Designing a minibinder against a Bacillales DUF7674 protein

The target was a DUF7674 domain-containing protein from Bacillales, and the sequence used may be just one domain of it. Its site was mostly helical, mixing acidic side chains with a tryptophan and several aliphatic residues.

Target sequence: MEYNDLVQTLLVEIPELNPVYEEEIEWLKEDLPHVIFGIVFNPYLIEILNLHDQEKKLKAIFIFLEKMAMSSDEKVKEVLVTTILESLITERNIIVKAKHYMGSVTKKLCEQLEIAYGY

Starting minibinder, 89 residues: MTKKELIEYLEKEKEKVPEDSIESYYINAMINRLEESEKSLEELVEEFIKGMDRFEERAKHFGANKRESALEFIKDMKEFLKEVFKELS

The two are predicted to dock like this:
């Protein structure tokens, strides 16, 4: 998984994001991964974590995040940590549920980030 | 207010937000539209208000460490743009 393909890979894996993505890119004209993950992906993830009966979606999402965590591209790991995990750890009401779905590398990064922020 | 004056305001507001923040990208989008569009300032300001409404909808789902600052930015920007729109109408 490489940084330059990250947004396209996201949209292939989670095609229901396409309508929201197309609306935002039409106006912003910027498709940088941290922007798209911040305004398109993060709200979707947090919403799904707050819903019941989303096991299949959550498993698929966190498999995708584990692939980001295992990437040899440091920019992909940077998006995971600084855009996704940094926002997620402040959601204390859903973080335990989120960790249930995390792969081992994602969970290690999450726990390191929690220590850094004094959780 | 003129397009030039609004661009100058937006450039100053960009200095108040973190570099490469989502807020900064929304500010850049407004500046680019003001520089490149043949639409009237009134039409563009109305579009910007709608853009802030969409941003607000997305920002409600931001993580807690970013949500409050984003919503405050959106609130302040909408108030300003609405005053500009009222002046132009």
């Amino acid at each position: 998984m490489e940084y330059n393909d990250l947004v396209q890979t996201l949209l292939v894996e989670i095609p229901e994001l396409n309508p929201v993505y197309e609306e935002e890119i039409e106006w912003l004209k910027e498709d940088l991964p941290h922007v798209i993950f911040g305004i398109v992906f993060n709200p979707y993830l947090i919403e799904i974590l707050n819903l019941h009966d989303q096991e299949k979606k959550l498993k698929a999402i966190f498999i995708f995040l584990e692939k980001m965590a295992m990437s040899s591209d440091e920019k992909v790991k940077e998006v995971l940590v600084t855009t996704i995990l940094e926002s997620l750890i402040t959601e204390r009401n859903i973080i335990v549920k989120a960790k249930h779905y995390m792969g081992s590398v994602t969970k290690k990064l999450c726990e390191q980030l929690e220590i850094a922020y004094g959780y | 207010m003129t397009k030039k004056e609004l661009i100058e305001y937006l450039e100053k507001e960009k200095e108040k937000v973190p570099e490469d923040s989502i807020e900064s990208y929304y500010i850049n989008a407004m500046i680019n539209r003001l520089e490149e569009s043949e639409k009237s300032l009134e039409e563009l300001v109305e579009e910007f208000i709608k853009g802030m409404d969409r941003f607000e909808e997305r920002a409600k789902h931001f993580g807690a460490n970013k949500r409050e600052s984003a919503l405050e930015f959106i609130k302040d920007m909408k108030e300003f743009l609405k005053e500009v729109f009222k002046e132009l109408s």

All structures and binding changes described here were computed with a model, and none was measured. At the start, the binder's helix 2 lay against target Trp27, Leu28, Val35 and Ile39. Arginines on helix 3 paired with target Glu23 and Glu24, while the following loop and helix 4 reached target Thr90 and Glu91. Each round was made from, and compared with, the best design so far, called the parent sequence.

Round 1 combined I22V and R67E, and predicted affinity was lower. Binder Ile22 had rested on target Gly38 and Ile39, and Arg67 had formed a salt bridge with target Glu91. The variant could not be placed reliably, so reduced packing and charge repulsion are only possible explanations.

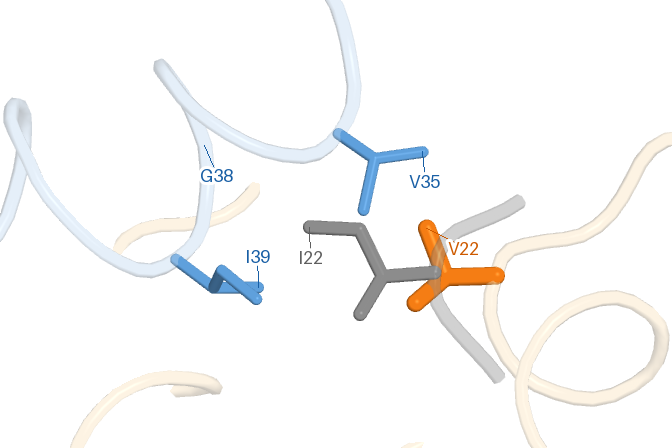
I22V beside target Val35, Gly38 and Ile39, with the old side chain gray, the new one orange and target residues blue. Dashes in these pictures mark polar contacts in a single prediction; the description keeps to bonds found in a majority of the models.

In round 2, G51R with G63P was predicted to bind much more tightly. Both glycines had only grazed the target. Arg51, on helix 3, formed a salt bridge with target Glu24 and lay against Trp27, while Pro63 in the loop met target Thr82, Thr83 and Glu86. Binder Arg33 and Phe48 also reached that tryptophan. Charge pairing, fuller burial of the ring and a stiffer loop may all have helped, but neither change was tested alone. Both were carried forward.

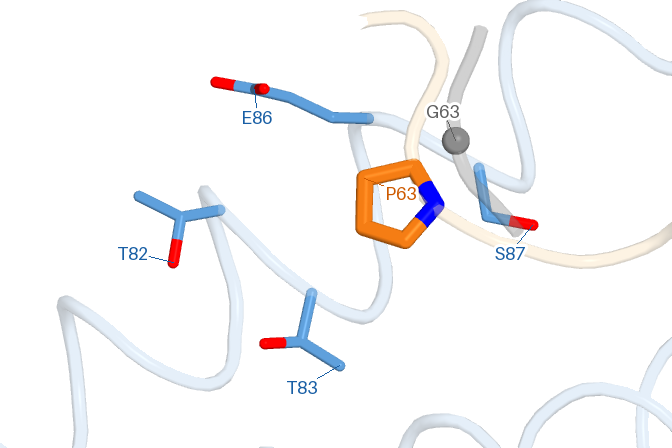
G63P with target Thr82, Thr83, Glu86 and Ser87, the old binder laid onto the new pose.

Round 3, R54Y with R67T, gave a much poorer predicted binder. Binder Arg54 had paired with target Glu23 and Glu24, whereas tyrosine offered only a hydrogen bond and packing at Glu24. The short Thr67 lost the arginine's hydrogen bond to target Thr90. Removing positive charge beside an acidic surface probably contributed.

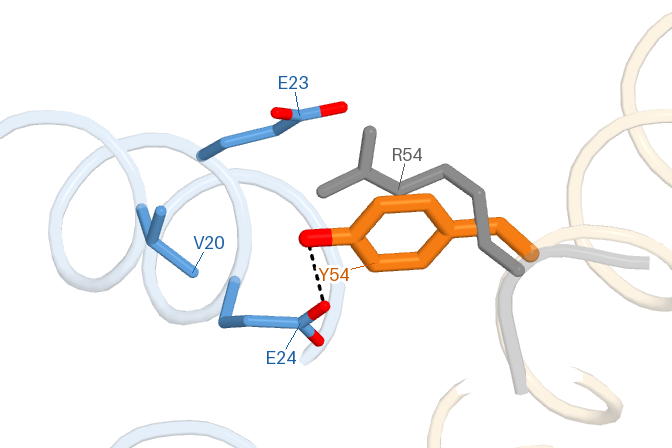
R54Y near target Val20, Glu23 and Glu24.

The predicted effect of Y26L and A64R in round 4 was strongly negative. Binder Tyr26 had hydrogen-bonded to target Glu24 and covered Trp27 and Leu28; leucine kept only the Trp27 contact. Arg64 lay against target Thr90 and Tyr117 but lacked alanine's backbone hydrogen bond with Glu86. Either loss could have mattered.

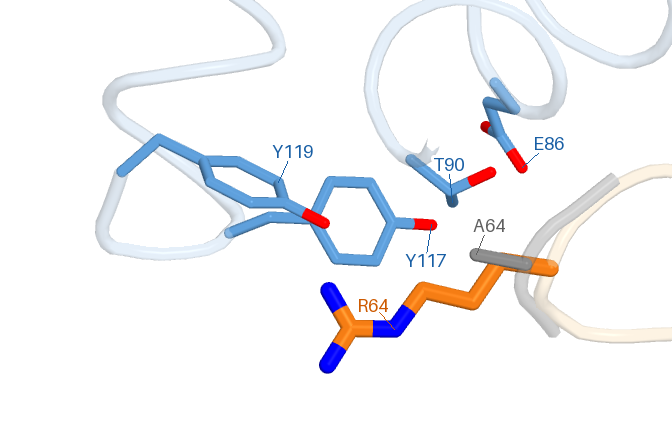
A64R among target Glu86, Thr90, Tyr117 and Tyr119.

Round 5 made E72A, and predicted affinity was essentially unchanged. Neither residue at this helix 4 position made lasting contact with the target, which fits the result, although binder Arg51 lost its salt bridge to target Glu24. The change was not kept.

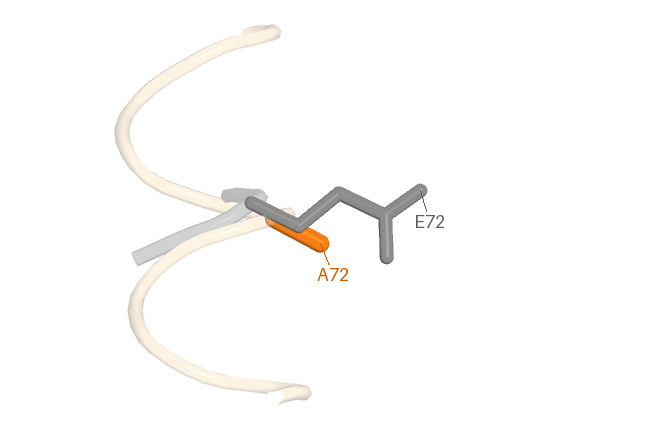
E72A, with no target residue near enough to draw.

F80Y, in round 6, was predicted to bind about as tightly as the parent sequence, which was retained. Both rings sat on helix 4 without engaging the target, so the added hydroxyl presumably had little to offer. Binder Tyr26 lost its hydrogen bond to target Glu24 at no evident cost.

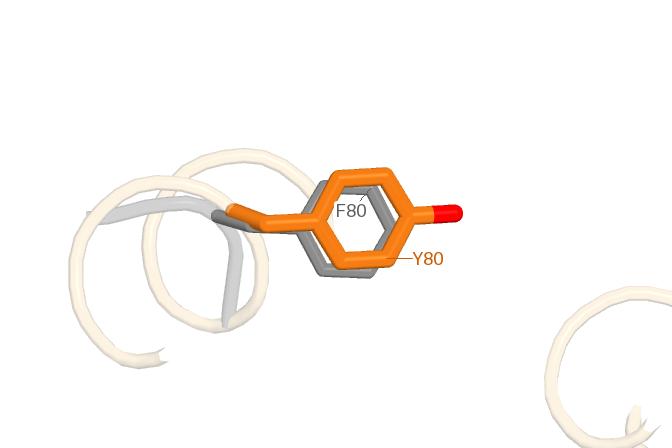
F80Y, with no target residue within drawing range.

In round 7, A29V was predicted to impair binding severely. Binder Ala29, on helix 2, touched target Trp27, and valine touched Leu28 as well. The contacts alone do not explain the drop, though a branched side chain may crowd this spot and suits a helix less well than alanine.

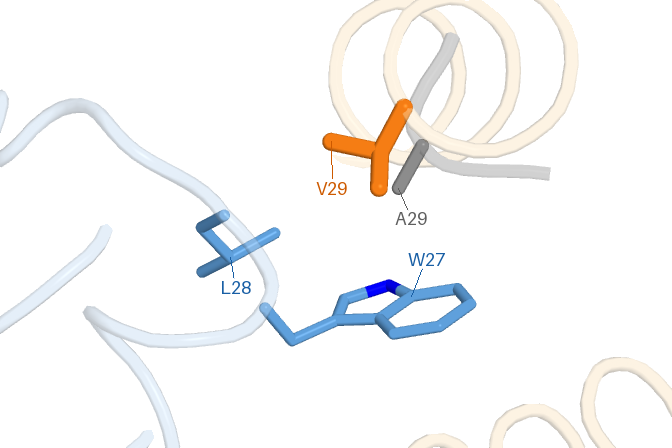
A29V against target Trp27 and Leu28.

Round 8 paired A64F with R67E, and predicted affinity was far lower. Binder Ala64 had bonded to the backbone of target Glu86, and Arg67 to target Thr90. Neither replacement held a stable contact. Glutamate may also have been repelled by this acidic region, but the two effects could not be separated.

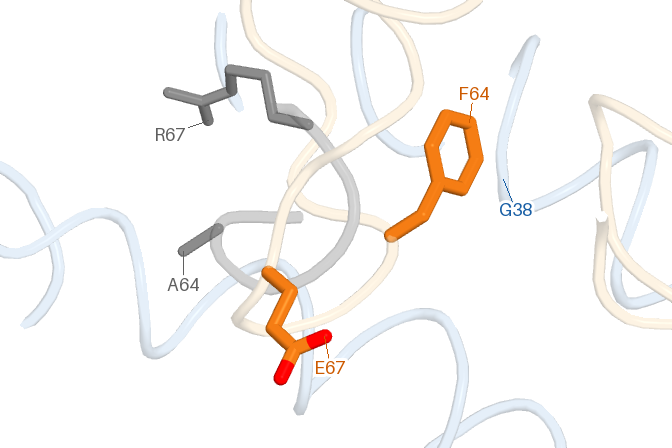
A64F and R67E with target Gly38, the old binder laid onto the new pose.

With D20N and A29Y, the round 9 design was predicted to bind much more weakly. Binder Asp20 had made a backbone hydrogen bond to target His34, and Ala29 had sat against target Trp27. No dependable model of the complex emerged. A tyrosine too bulky for alanine's space would agree with round 7, but that remains a guess.

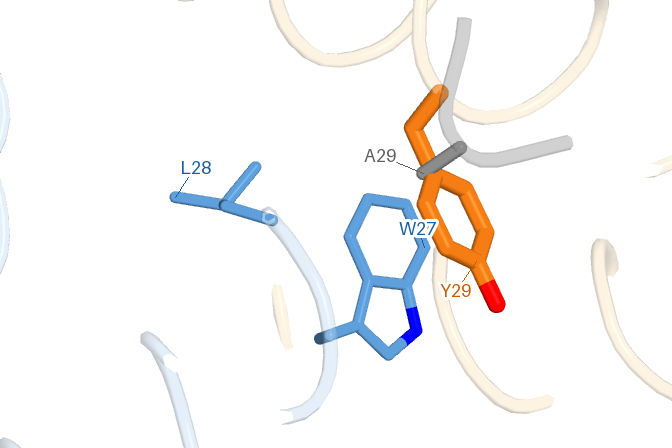
A29Y beside target Trp27 and Leu28.

Round 10 introduced Y25R, with a large negative predicted effect. On helix 2, binder Tyr25 had spread across target Glu30, Leu32 and Val35. Arginine gained a salt bridge to Glu30 and kept Val35 but left Leu32, and binder Asp20 lost its bond to target His34. A broad ring seems to suit this partly hydrophobic patch better than another charge pair.

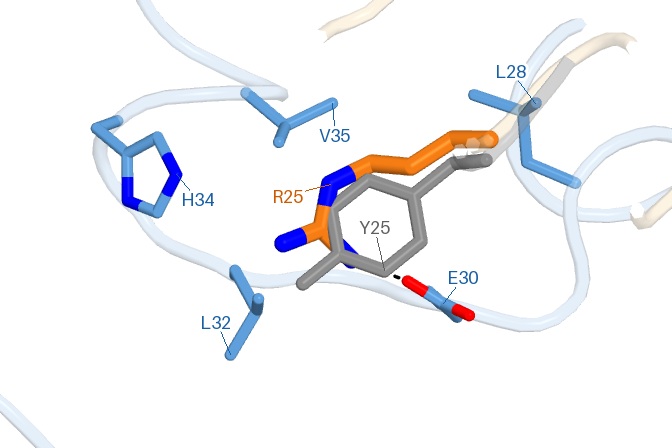
Y25R with target Leu28, Glu30, Leu32, His34 and Val35.

In round 11, H61L was predicted to improve binding greatly. Binder His61, on helix 3, had touched target Asn42, Pro43 and Ile46, with backbone hydrogen bonds to Asn42 and Ser87. Leucine touched only Pro43. Elsewhere, binder Ile22 met target Gly38 and binder Arg33 bonded to the backbone of target Glu26 and Trp27, although Arg54 and Arg58 lost their salt bridges to target Glu24. A nonpolar side chain may suit the proline ring better and let the binder settle differently. Leu61 joined the parent sequence.

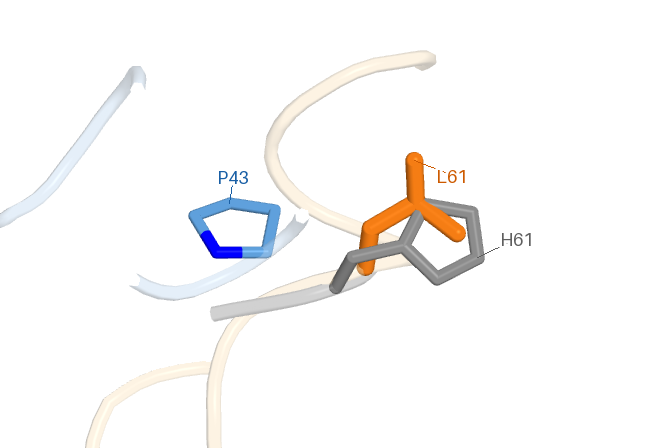
H61L at target Pro43, the old binder laid onto the new pose.

R54H made the round 12 design a far poorer predicted binder. The salt bridge from binder Arg54 to target Glu23 gave way to hydrogen bonds with Glu23 and Glu24. Histidine is shorter and mostly uncharged, suggesting that these carboxylates needed a positive partner more than a merely polar one.

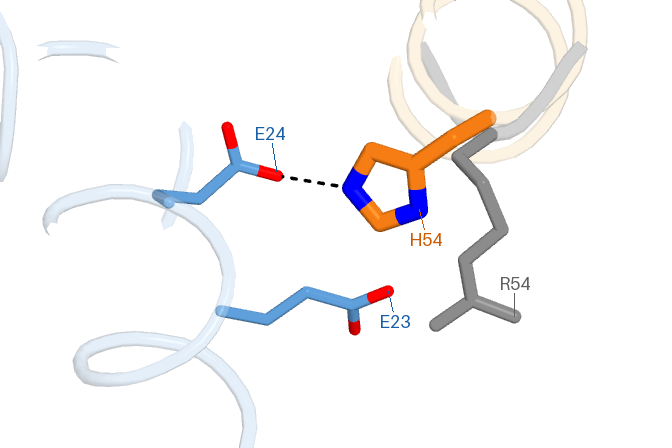
R54H facing target Glu23 and Glu24.

Round 13 brought D20Q and R54D, and predicted affinity was much lower. Binder Gln20 preserved the backbone hydrogen bond to target His34, but Asp54 lost hold of target Glu23. An acid facing acids is the likelier cause, in line with round 12, though D20Q was not tested separately.

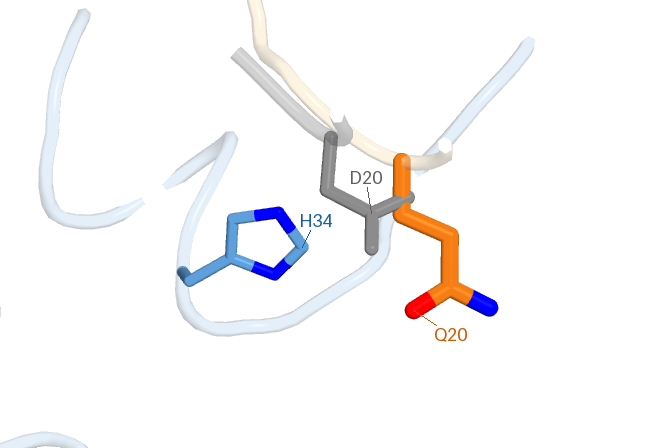
D20Q next to target His34.

The round 14 variant, Y26I, was predicted to bind far more weakly. In the parent sequence, Tyr26 bonded to target Glu24 and nestled against Trp27, Leu28 and Ile39. Isoleucine only skimmed Trp27 and Leu28. Hydrophobicity was apparently not enough without the reach and flat face of the ring.

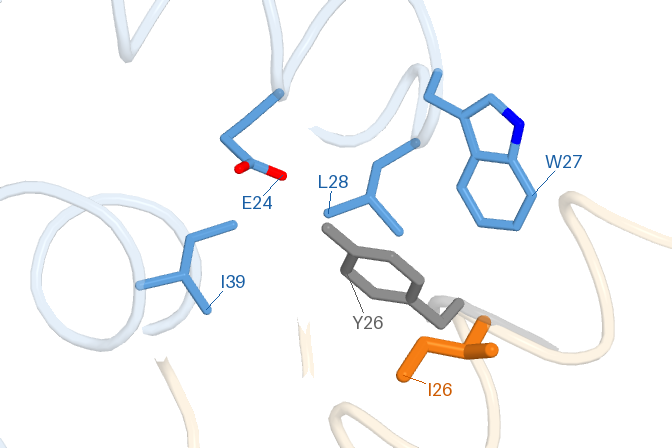
Y26I with target Glu24, Trp27, Leu28 and Ile39.

In round 15, I22M and F62I together were predicted to impair binding sharply. Met22 kept isoleucine's contacts with target Gly38 and Ile39. In the binder's loop, Phe62 had covered target Ile39 and Pro43, whereas Ile62 left both and merely brushed Thr90. Losing that aromatic cover plausibly hurt, but methionine may have contributed.

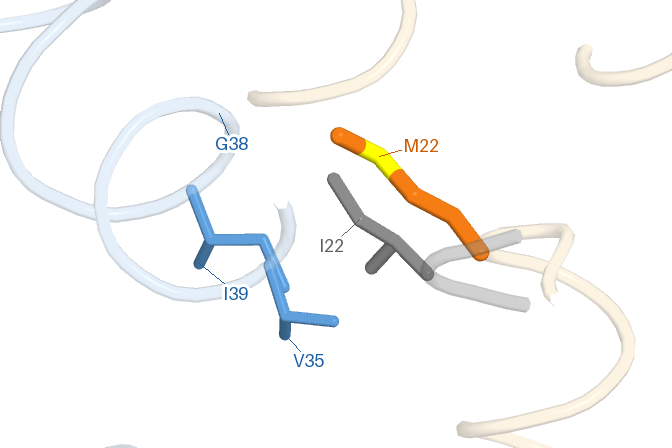
I22M near target Val35, Gly38 and Ile39.

For Y26Q with K66M, in round 16, the predicted effect was strongly negative. Binder Gln26 made a hydrogen bond to target Trp27 but supplied none of tyrosine's packing, echoing the earlier losses at this position. Lysine and methionine at binder position 66 both scarcely reached target Ser87, and the share of each change was unresolved.

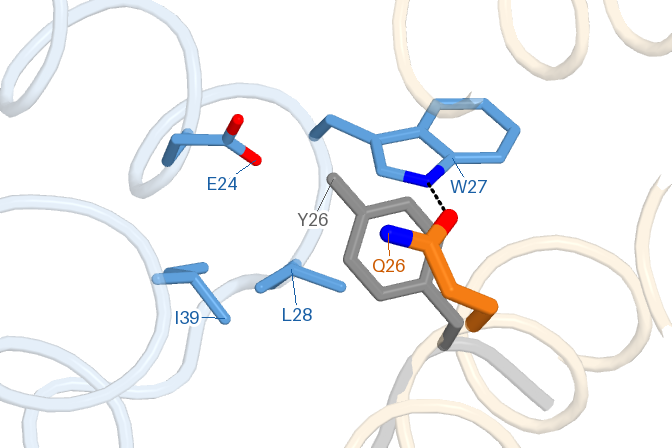
Y26Q among target Glu24, Trp27, Leu28 and Ile39.

Round 17, R33H with N65K, gave a poorer predicted binder. Binder His33 still touched and bonded to target Trp27 but lacked arginine's bond to the Glu26 backbone. Binder Asn65 had hydrogen-bonded to target Ser87 and Thr90, while lysine made only glancing contact with Glu86 and Tyr117. The lost polar contacts at either position could account for the decline.

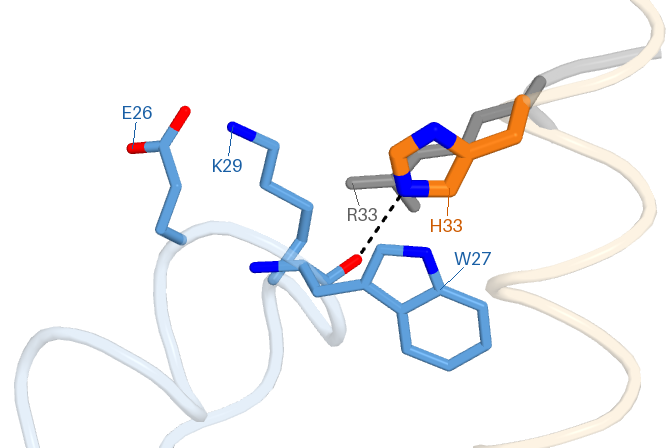
R33H beside target Glu26, Trp27 and Lys29.

After K66L in round 18, predicted affinity was much lower. Lysine and leucine at this binder loop position both made only marginal contact with target Ser87, so the contacts do not explain the result.

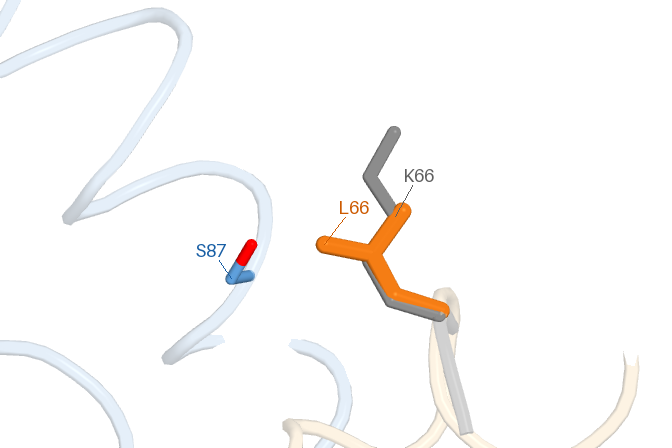
K66L near target Ser87.

The best design came from round 11. It carried G51R, G63P and H61L, had a confidently modelled interface and was predicted to bind far more tightly than the starting minibinder.

Final sequence: MTKKELIEYLEKEKEKVPEDSIESYYINAMINRLEESEKSLEELVEEFIKRMDRFEERAKLFPANKRESALEFIKDMKEFLKEVFKELS

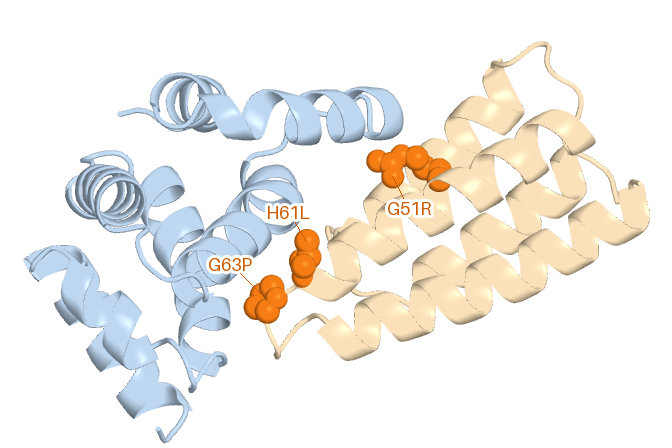
The whole final complex, with the target pale blue, the binder pale orange and side chains that differ from the start as orange spheres.

The predictions favored a binder that covered the target's hydrophobic residues with aromatic rings: Tyr25 on target Leu32 and Val35, Tyr26 on target Trp27, Leu28 and Ile39, and probably Phe62 on target Ile39 and Pro43. They preferred a small Ala29 against target Trp27, and leucine over histidine at position 61 against target Pro43. The acidic edge called for positive charge, with binder Arg54 at target Glu23 and Arg51 at target Glu24, although Arg51 was assessed only alongside the loop's Pro63. Binder Arg33, Asn65 and Arg67 added polar contacts whose value rested on paired changes.

The predictions argued against removing either helix 2 tyrosine, enlarging position 29, taking the positive charge from position 54 or setting acids opposite the target's glutamates. They also disfavored a hydrophobic replacement for binder Lys66, despite its faint contact with the target.